How does a small helical protein grip a surface that is oily in some places and charged in others? That is the problem posed by this T9SS type A sorting domain-containing protein from Chitinophagaceae, whose strands and loops expose aromatic and aliphatic side chains among lysines and arginines.

The target sequence: MEEASAKLIKFYPNPATSDITFEYQYGYDKSYTLQLYNFLGKKVYELTTTSPKISLSLTNFFRGIYVYQLRDKRGKIVESGKFQVVK

The starting binder, a 79-residue minibinder: MDEPERRFLRVLRRLRRSGSARLRRFARVQLRYLRRFLRQAGRDPREAERIFDAMSRAIVRILGDRGFMAFPAGLIALQ

Modelled complex:
Amino acid sequence: MEEASAKLIKFYPNPATSDITFEYQYGYDKSYTLQLYNFLGKKVYELTTTSPKISLSLTNFFRGIYVYQLRDKRGKIVESGKFQVVK
Amino acid sequence: MDEPERRFLRVLRRLRRSGSARLRRFARVQLRYLRRFLRQAGRDPREAERIFDAMSRAIVRILGDRGFMAFPAGLIALQ
């Protein structure tokens, strides 16, 4: 069965213009690390937090398509997806 | 050129040897864009941004969402 349900994190807006918010739906007490990568595989943002929301300014991001990844304490990717920056 | 860019280049070179004509063409076009992007970075930010946007969108268009997700992560994993 394809899982539609148990996403740890939601993000909005998508496409984003000037800002994007990543919002943990649960499990933020586990201190997940959010990492953002550009299409070349270069990490452009990283934050480990127990806060339920991460707000990020996109002023220094080129428009384009990016990857987010969530990692647990062991470094294992537990969730990933893409988002788009438009200007 | 930094390490993510070198890894990206290695992936494109592998695709240049693909049995798929479509992937070979994709890789050829991406290599041209990568060279232009690196040349324009630090010289012409607007042009660099246009190339960056075009490259990222082309990856999704040619490889789909799954390919795009694997492609960036695959660059890290191919180390």

Every structure and outcome here is computed by a prediction model, so these are informed guesses rather than measurements. Each mutant is compared with the template, the best design so far, and all changes are made in the binder.

## Positions 48 and 68

How would binding shift with Ala48→Gly and Phe68→Asp? Ala48 touches the target's Phe62, while Phe68 lies against its Phe39, Ile65, Tyr66, Val67 and Lys82.

It would likely weaken. Gly48 makes no lasting contact, and Asp68 only forms a salt bridge with Lys82, which the binder's Asp65 loses. Swapping charge partners probably cannot repay the lost nonpolar packing.

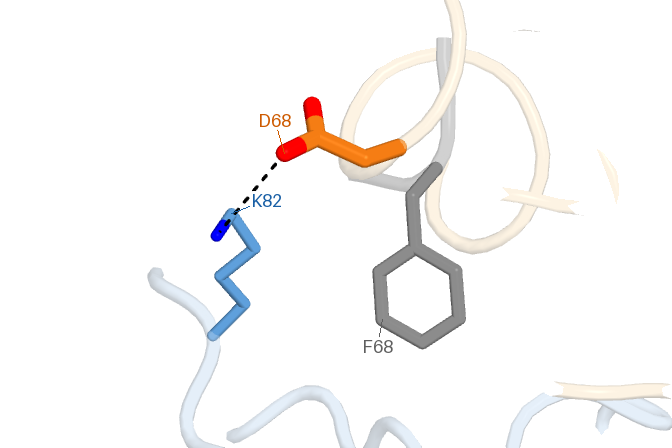
Phe68→Asp by the target's Lys82, with the old binder overlaid on the new pose; in close-ups, old side chains are gray, new ones orange and target residues blue. Dashes in these pictures mark polar contacts in a single prediction; the discussion ignores those that don't recur across predictions.

## Positions 4 and 8

Does the binder do better with Pro4→Glu and Phe8→Met? These first-helix residues cover a target loop, Pro4 at Gly41 and Lys42, Phe8 at Phe39 and Leu40.

No, predicted binding is far worse. Glu4 meets Phe62 instead, and Met8 keeps only Leu40, suggesting a poorer fit around the loop.

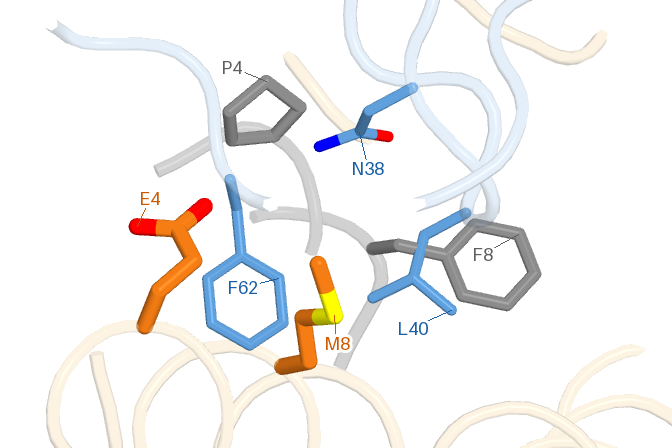
Phe8→Met and Pro4→Glu near the target's Asn38, Leu40 and Phe62, with the old binder overlaid on the new pose.

## Positions 49 and 52

Would Glu49→Ile and Phe52→Trp make a difference? From the third helix, Glu49 touches the target's Phe62 and holds Arg63 by a salt bridge and a backbone hydrogen bond. Phe52 nestles among Asn38, Phe39, Phe62, Arg63, Gly64 and Tyr66.

Yes, binding is expected to be much weaker, and no reliable pose emerges. Isoleucine cannot make those polar bonds, and tryptophan may be too bulky.

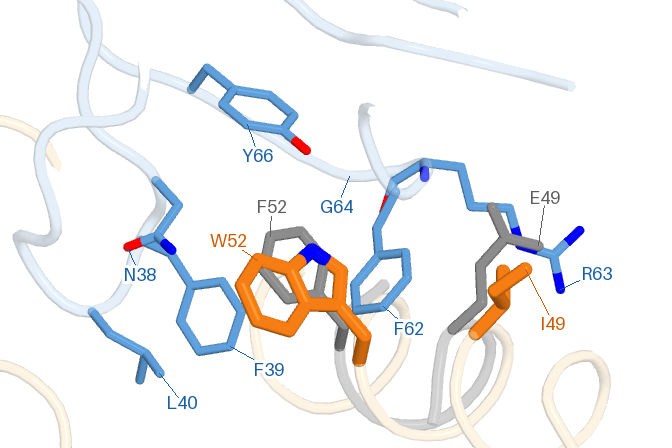
Phe52→Trp and Glu49→Ile with the target's Asn38, Phe39, Phe62 and Arg63.

## Positions 8 and 49

What happens with Phe8→Tyr and Glu49→Asn? Phe8 rests on the target's Phe39 and Leu40, and Glu49 on Phe62 and Arg63.

Binding would probably weaken sharply. Tyr8 keeps both partners. Asn49 retains the backbone hydrogen bond but loses the salt bridge and Phe62, making it the likelier cause.

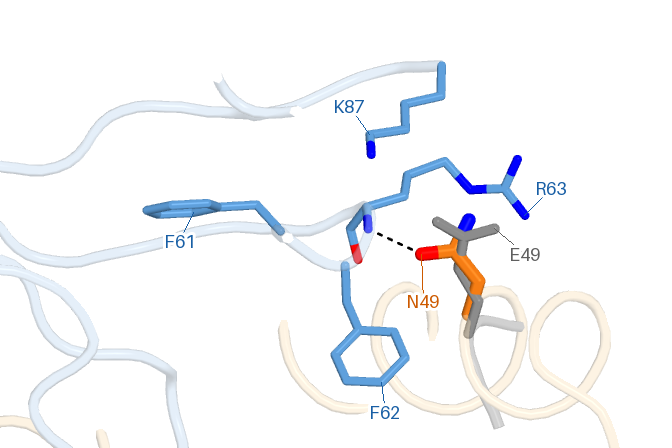
Glu49→Asn beside the target's Phe62 and Arg63.

## Positions 2 and 68

Do Asp2→Glu and Phe68→Tyr improve binding? Asp2 pairs with the target's Lys42, and Phe68 sits on the patch around Ile65 and Val67.

No, the prediction is far worse, with no trustworthy pose. Burying a hydroxyl might be costly, but there are no dependable contacts to check.

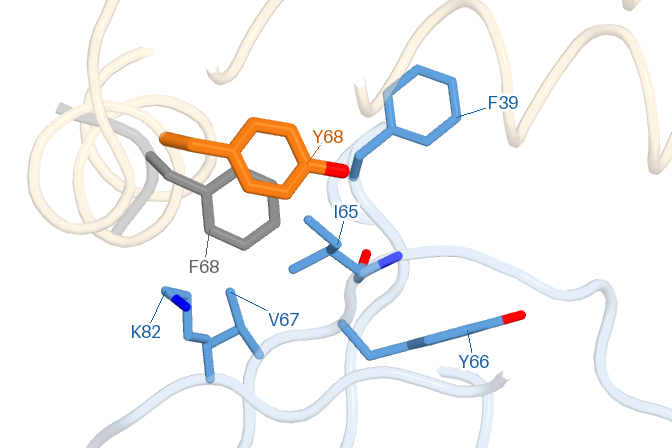
Phe68→Tyr near the target's Phe39, Ile65 and Val67, with the mutant overlaid on the earlier pose.

## Positions 72 and 79

Would binding differ with Pro72→Met and Gln79→Asn? Pro72, in the fourth helix, only grazes the target's Asn38, Phe39, Gly41 and Val67. The terminal Gln79 has no regular partner.

Yes, it is predicted to be stronger. Met72 packs against Phe39 and Val67, and Asn79 hydrogen-bonds to the Gly41 backbone. The binder's Leu75 and Ile76 also gain contacts with Gly41 and Gln69, respectively. Methionine plausibly fills a gap and suits a helix better, though either change could contribute. This mutant becomes the template.

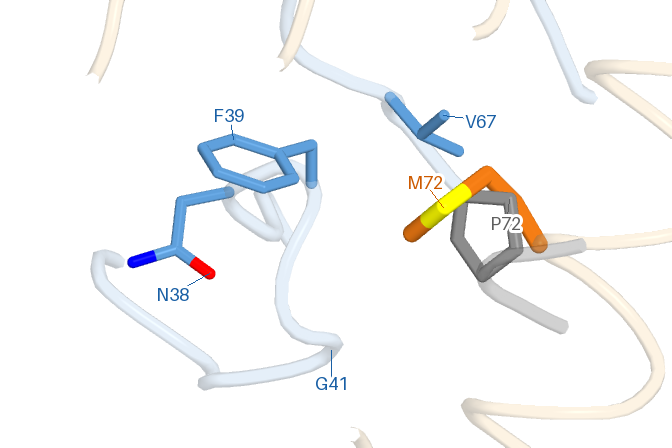
Pro72→Met with the target's Phe39 and Val67.

## Positions 53 and 55

How does binding respond to Asp53→Leu and Met55→Ala? Asp53 touches the target's Gly64 and forms a salt bridge with Arg63; Met55 touches Phe39.

It would probably not shift. Leu53 still meets Arg63, and Ala55 still reaches Phe39. That salt bridge appears dispensable here, but the template stays.

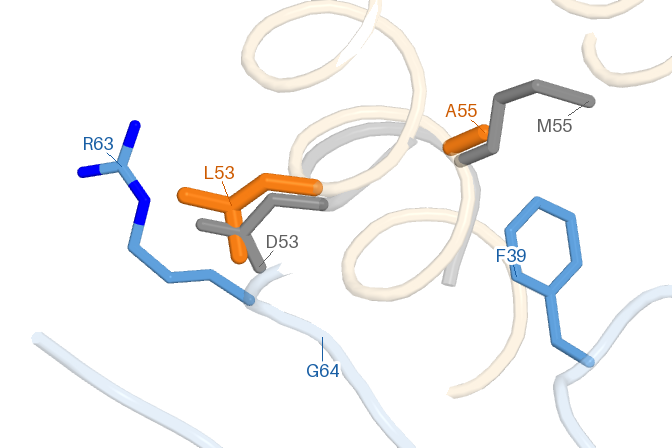
Asp53→Leu and Met55→Ala with the target's Phe39, Arg63 and Gly64.

## Positions 4 and 37

Is binding better with Pro4→Leu and Phe37→Ile? Pro4 leans on the target's Lys42, and Phe37, in the second helix, on its Phe62.

No, it is predicted to be worse. Leu4 keeps Lys42, but the binder's Asp2 loses its salt bridge there, and Ile37 falls out of contact. Isoleucine may lack the ring's reach.

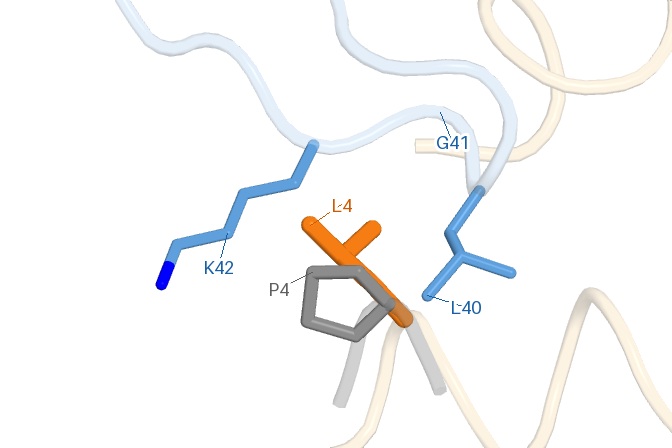
Pro4→Leu beside the target's Leu40, Gly41 and Lys42.

## Positions 8 and 65

Would Phe8→Asp and Asp65→Gln alter binding? Phe8 covers the target's Phe39 and Leu40, while Asp65 pairs with its Lys82.

Yes, modelled binding is weaker. Asp8 touches only Leu40, and Gln65 trades the salt bridge for a hydrogen bond. The binder's Arg7 gains backbone hydrogen bonds to the loop, but a carboxylate probably suits this oily spot poorly.

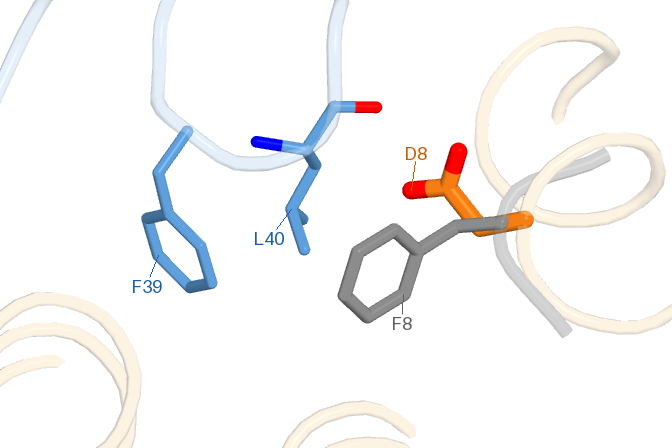
Phe8→Asp by the target's Phe39 and Leu40.

## Positions 57 and 75

Which way does binding move with Arg57→Glu and Leu75→Ala? Arg57 skims the target's Ile65, Gln84 and Val86; Leu75 packs against Leu40 and Gly41.

It would likely weaken a great deal. Glu57 remains peripheral, and Ala75 loses touch with the target. Uncovering the loop is a plausible cause, though the charge reversal may matter too.

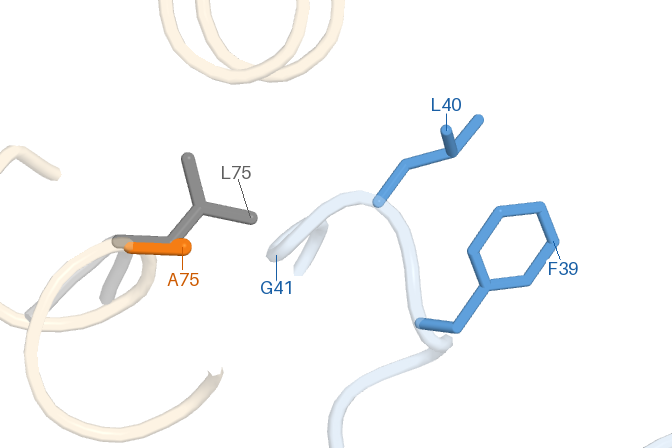
Leu75→Ala near the target's Leu40 and Gly41.

## Positions 8 and 52

Does the binder gain from Phe8→Trp and Phe52→Pro? Both rings touch the target's Phe39, with Phe8 also on Leu40 and Phe52 on Asn38, Phe62 and Tyr66.

No, the computed result is far worse. Trp8 loses Phe39, and Pro52 loses Asn38 and Tyr66. Proline may also distort the helix, since the binder's Glu49 lets go of Arg63.

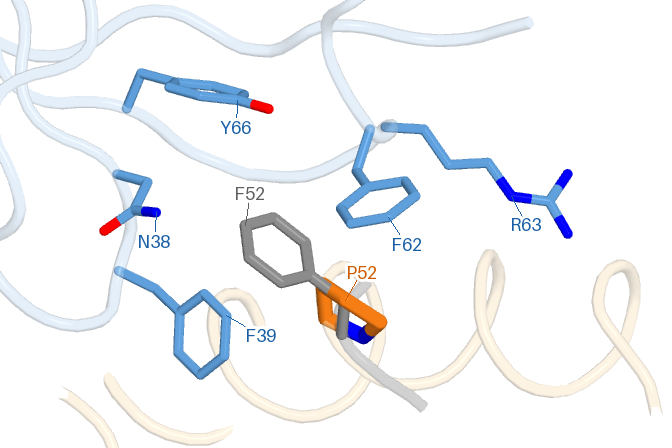
Phe52→Pro among the target's Asn38, Phe39, Phe62 and Tyr66.

## Positions 8 and 59

Would Phe8→Tyr and Ile59→Val leave binding any different? Both original residues touch the target's Phe39, and Phe8 also meets Leu40.

Yes, it is expected to be stronger, and this becomes the template. The new side chains keep the same partners, so contacts don't explain the gain. Tyrosine's presence here does strengthen the suspicion that Asn49 caused the earlier setback.

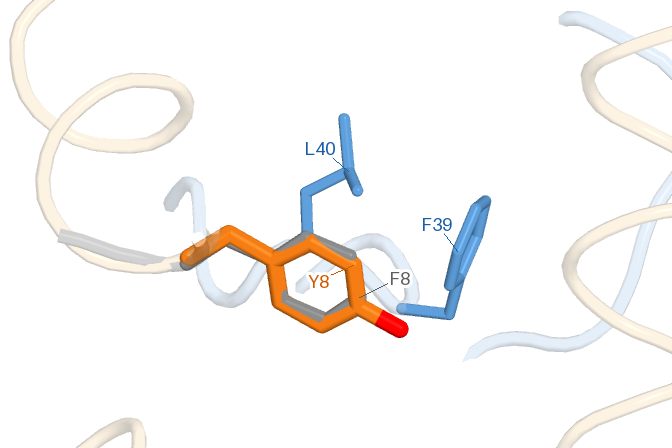
Phe8→Tyr against the target's Phe39 and Leu40.

## Positions 45 and 56

How would Pro45→Leu and Ser56→Met affect binding? Pro45 brushes the target's Phe62. Ser56 fits against Phe39, Gly64 and Ile65, hydrogen-bonding to the Ile65 backbone.

It would probably fall steeply. Leu45 packs on Phe62, but Met56 loses the hydrogen bond, and the binder's Val60 parts from Ile65. The longer side chain may wedge the helix away.

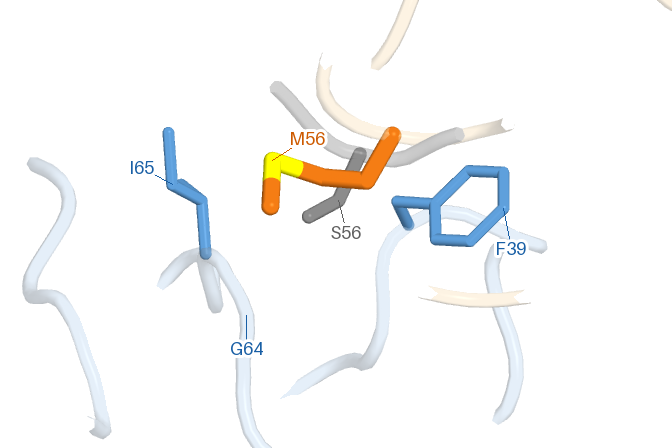
Ser56→Met with the target's Phe39, Gly64 and Ile65.

## Positions 49 and 65

Are Glu49→Asp and Asp65→Tyr an improvement? Glu49 now touches the target's Phe62 and Arg63 with a backbone hydrogen bond but no salt bridge. Asp65 pairs with Lys82.

No, predicted binding is worse. Asp49 keeps those contacts and adds a salt bridge to Arg63, whereas Tyr65 merely rests against Lys82. Losing that charge pair may outweigh the gain.

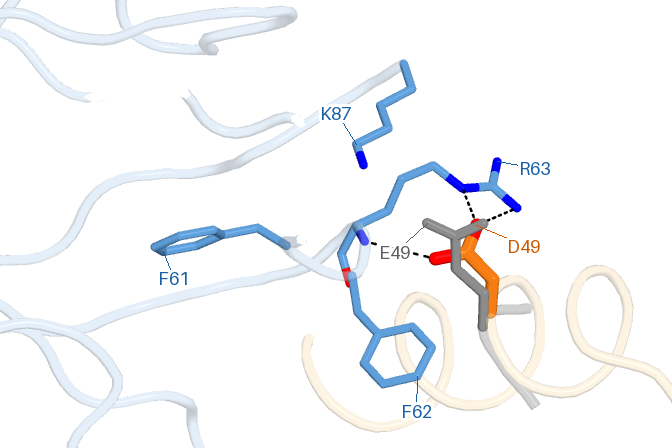
Glu49→Asp beside the target's Phe62 and Arg63.

## Positions 2 and 4

Would binding change with Asp2→Asn and Pro4→Lys? Both positions meet the target's Lys42, Asp2 through a salt bridge.

No, it is predicted to be essentially the same, so the template stays. Asn2 disengages, Lys4 still touches Lys42, and the binder's Arg7 hydrogen-bonds to the Leu40 backbone. This edge seems forgiving.

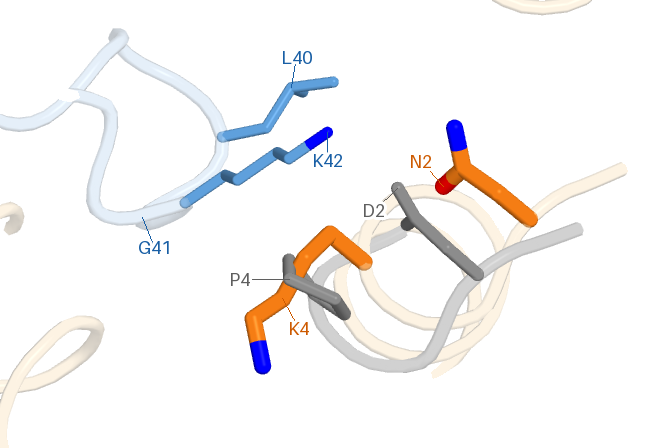
Pro4→Lys and Asp2→Asn near the target's Lys42.

## Positions 5 and 75

What do Glu5→Gln and Leu75→Lys do to binding? Glu5 hardly reaches the target's Leu40, while Leu75 covers Leu40 and Gly41.

They would likely weaken it greatly. Gln5 stays marginal. Lys75 keeps Leu40 and hydrogen-bonds to the Phe39 backbone but loses Gly41, perhaps because a charged tip fits this nonpolar spot badly.

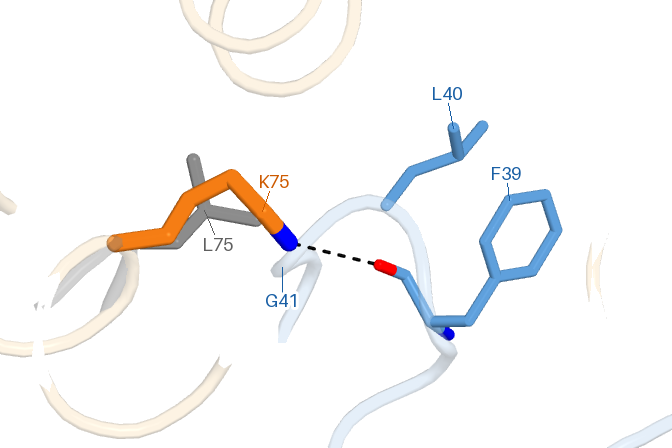
Leu75→Lys by the target's Phe39, Leu40 and Gly41.

## Positions 52 and 75

Does binding improve with Phe52→Tyr and Leu75→Ala? Phe52 contacts the target's Asn38, Phe39, Phe62, Arg63 and Tyr66; Leu75 contacts Leu40 and Gly41.

No, it is modelled as far worse. Tyr52 hydrogen-bonds to Asn38 but gives up Arg63 and Tyr66, and Ala75 again loses contact. With alanine in an earlier large drop, the hydroxyl's own effect is uncertain.

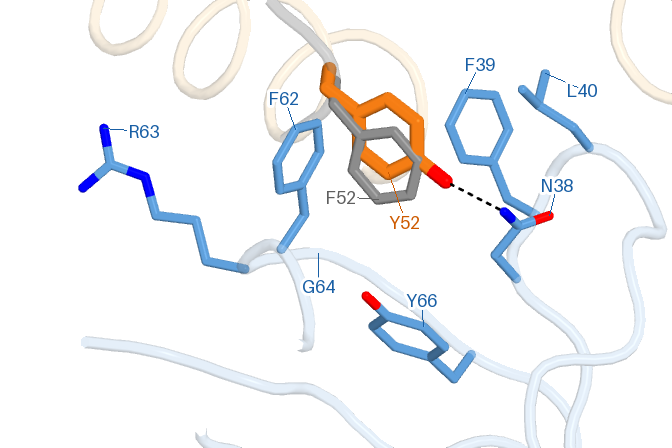
Phe52→Tyr with the target's Asn38, Phe39, Phe62 and Tyr66.

## Positions 8 and 72

Would restoring the original residues, Tyr8→Phe and Met72→Pro, matter? Tyr8 lies on the target's Phe39 and Leu40, and Met72 on Phe39 and Val67.

Yes, expected binding is much weaker. Phe8 keeps both partners, while Pro72 holds neither. That points to methionine's packing, though the changes are not tested separately.

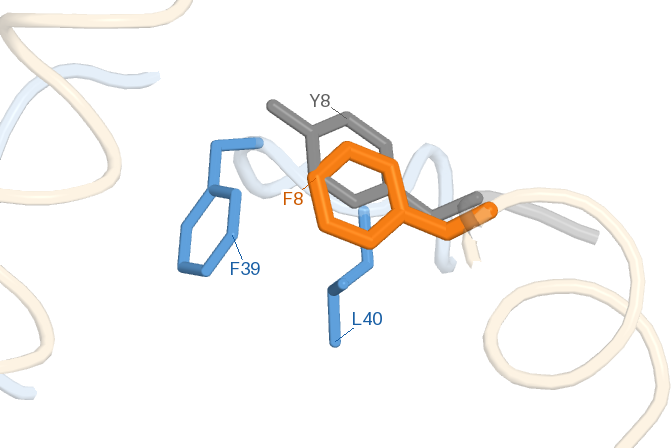
Tyr8→Phe against the target's Phe39 and Leu40.

## Positions 4 and 49

How would binding shift with Pro4→Glu and Glu49→Phe? Pro4 touches the target's Lys42, and Glu49 its Phe62 and Arg63.

It would likely weaken. Glu4 stays on Lys42, but Phe49 keeps only Phe62. A ring cannot supply the hydrogen bond to the Arg63 backbone, which may explain the loss.

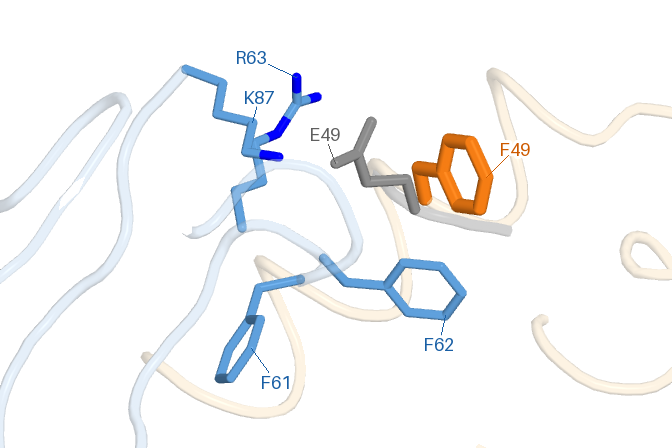
Glu49→Phe beside the target's Phe62 and Arg63.

## What this target wants

The best design carries Phe8→Tyr, Ile59→Val, Pro72→Met and Gln79→Asn. It has a confidently modelled interface and is predicted to bind far better than the start.

Its sequence: MDEPERRYLRVLRRLRRSGSARLRRFARVQLRYLRRFLRQAGRDPREAERIFDAMSRAVVRILGDRGFMAFMAGLIALN

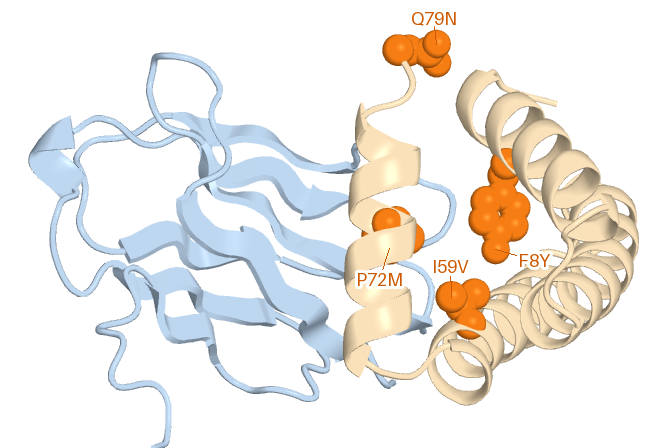
The final complex, with the target pale blue, the binder pale orange and the changed side chains as orange spheres.

The predictions favor a largely nonpolar cover over the target's Phe39, Leu40, Phe62, Ile65 and Val67. On the binder, that means tyrosine at 8, phenylalanine at 37, 52 and 68, valine at 59, methionine at 72 and leucine at 75. They also favor a few well-placed polar groups: small Ser56 at the target's Ile65 backbone, Glu49 at its Arg63 backbone and Asp65 opposite its Lys82. Binder positions 2, 4, 53 and 55 look more tolerant.

Because changes come in pairs, these preferences are inferences. Still, the predictions argue against charges or much smaller side chains at the main nonpolar contacts, extra bulk at 56, and proline at 52 or 72.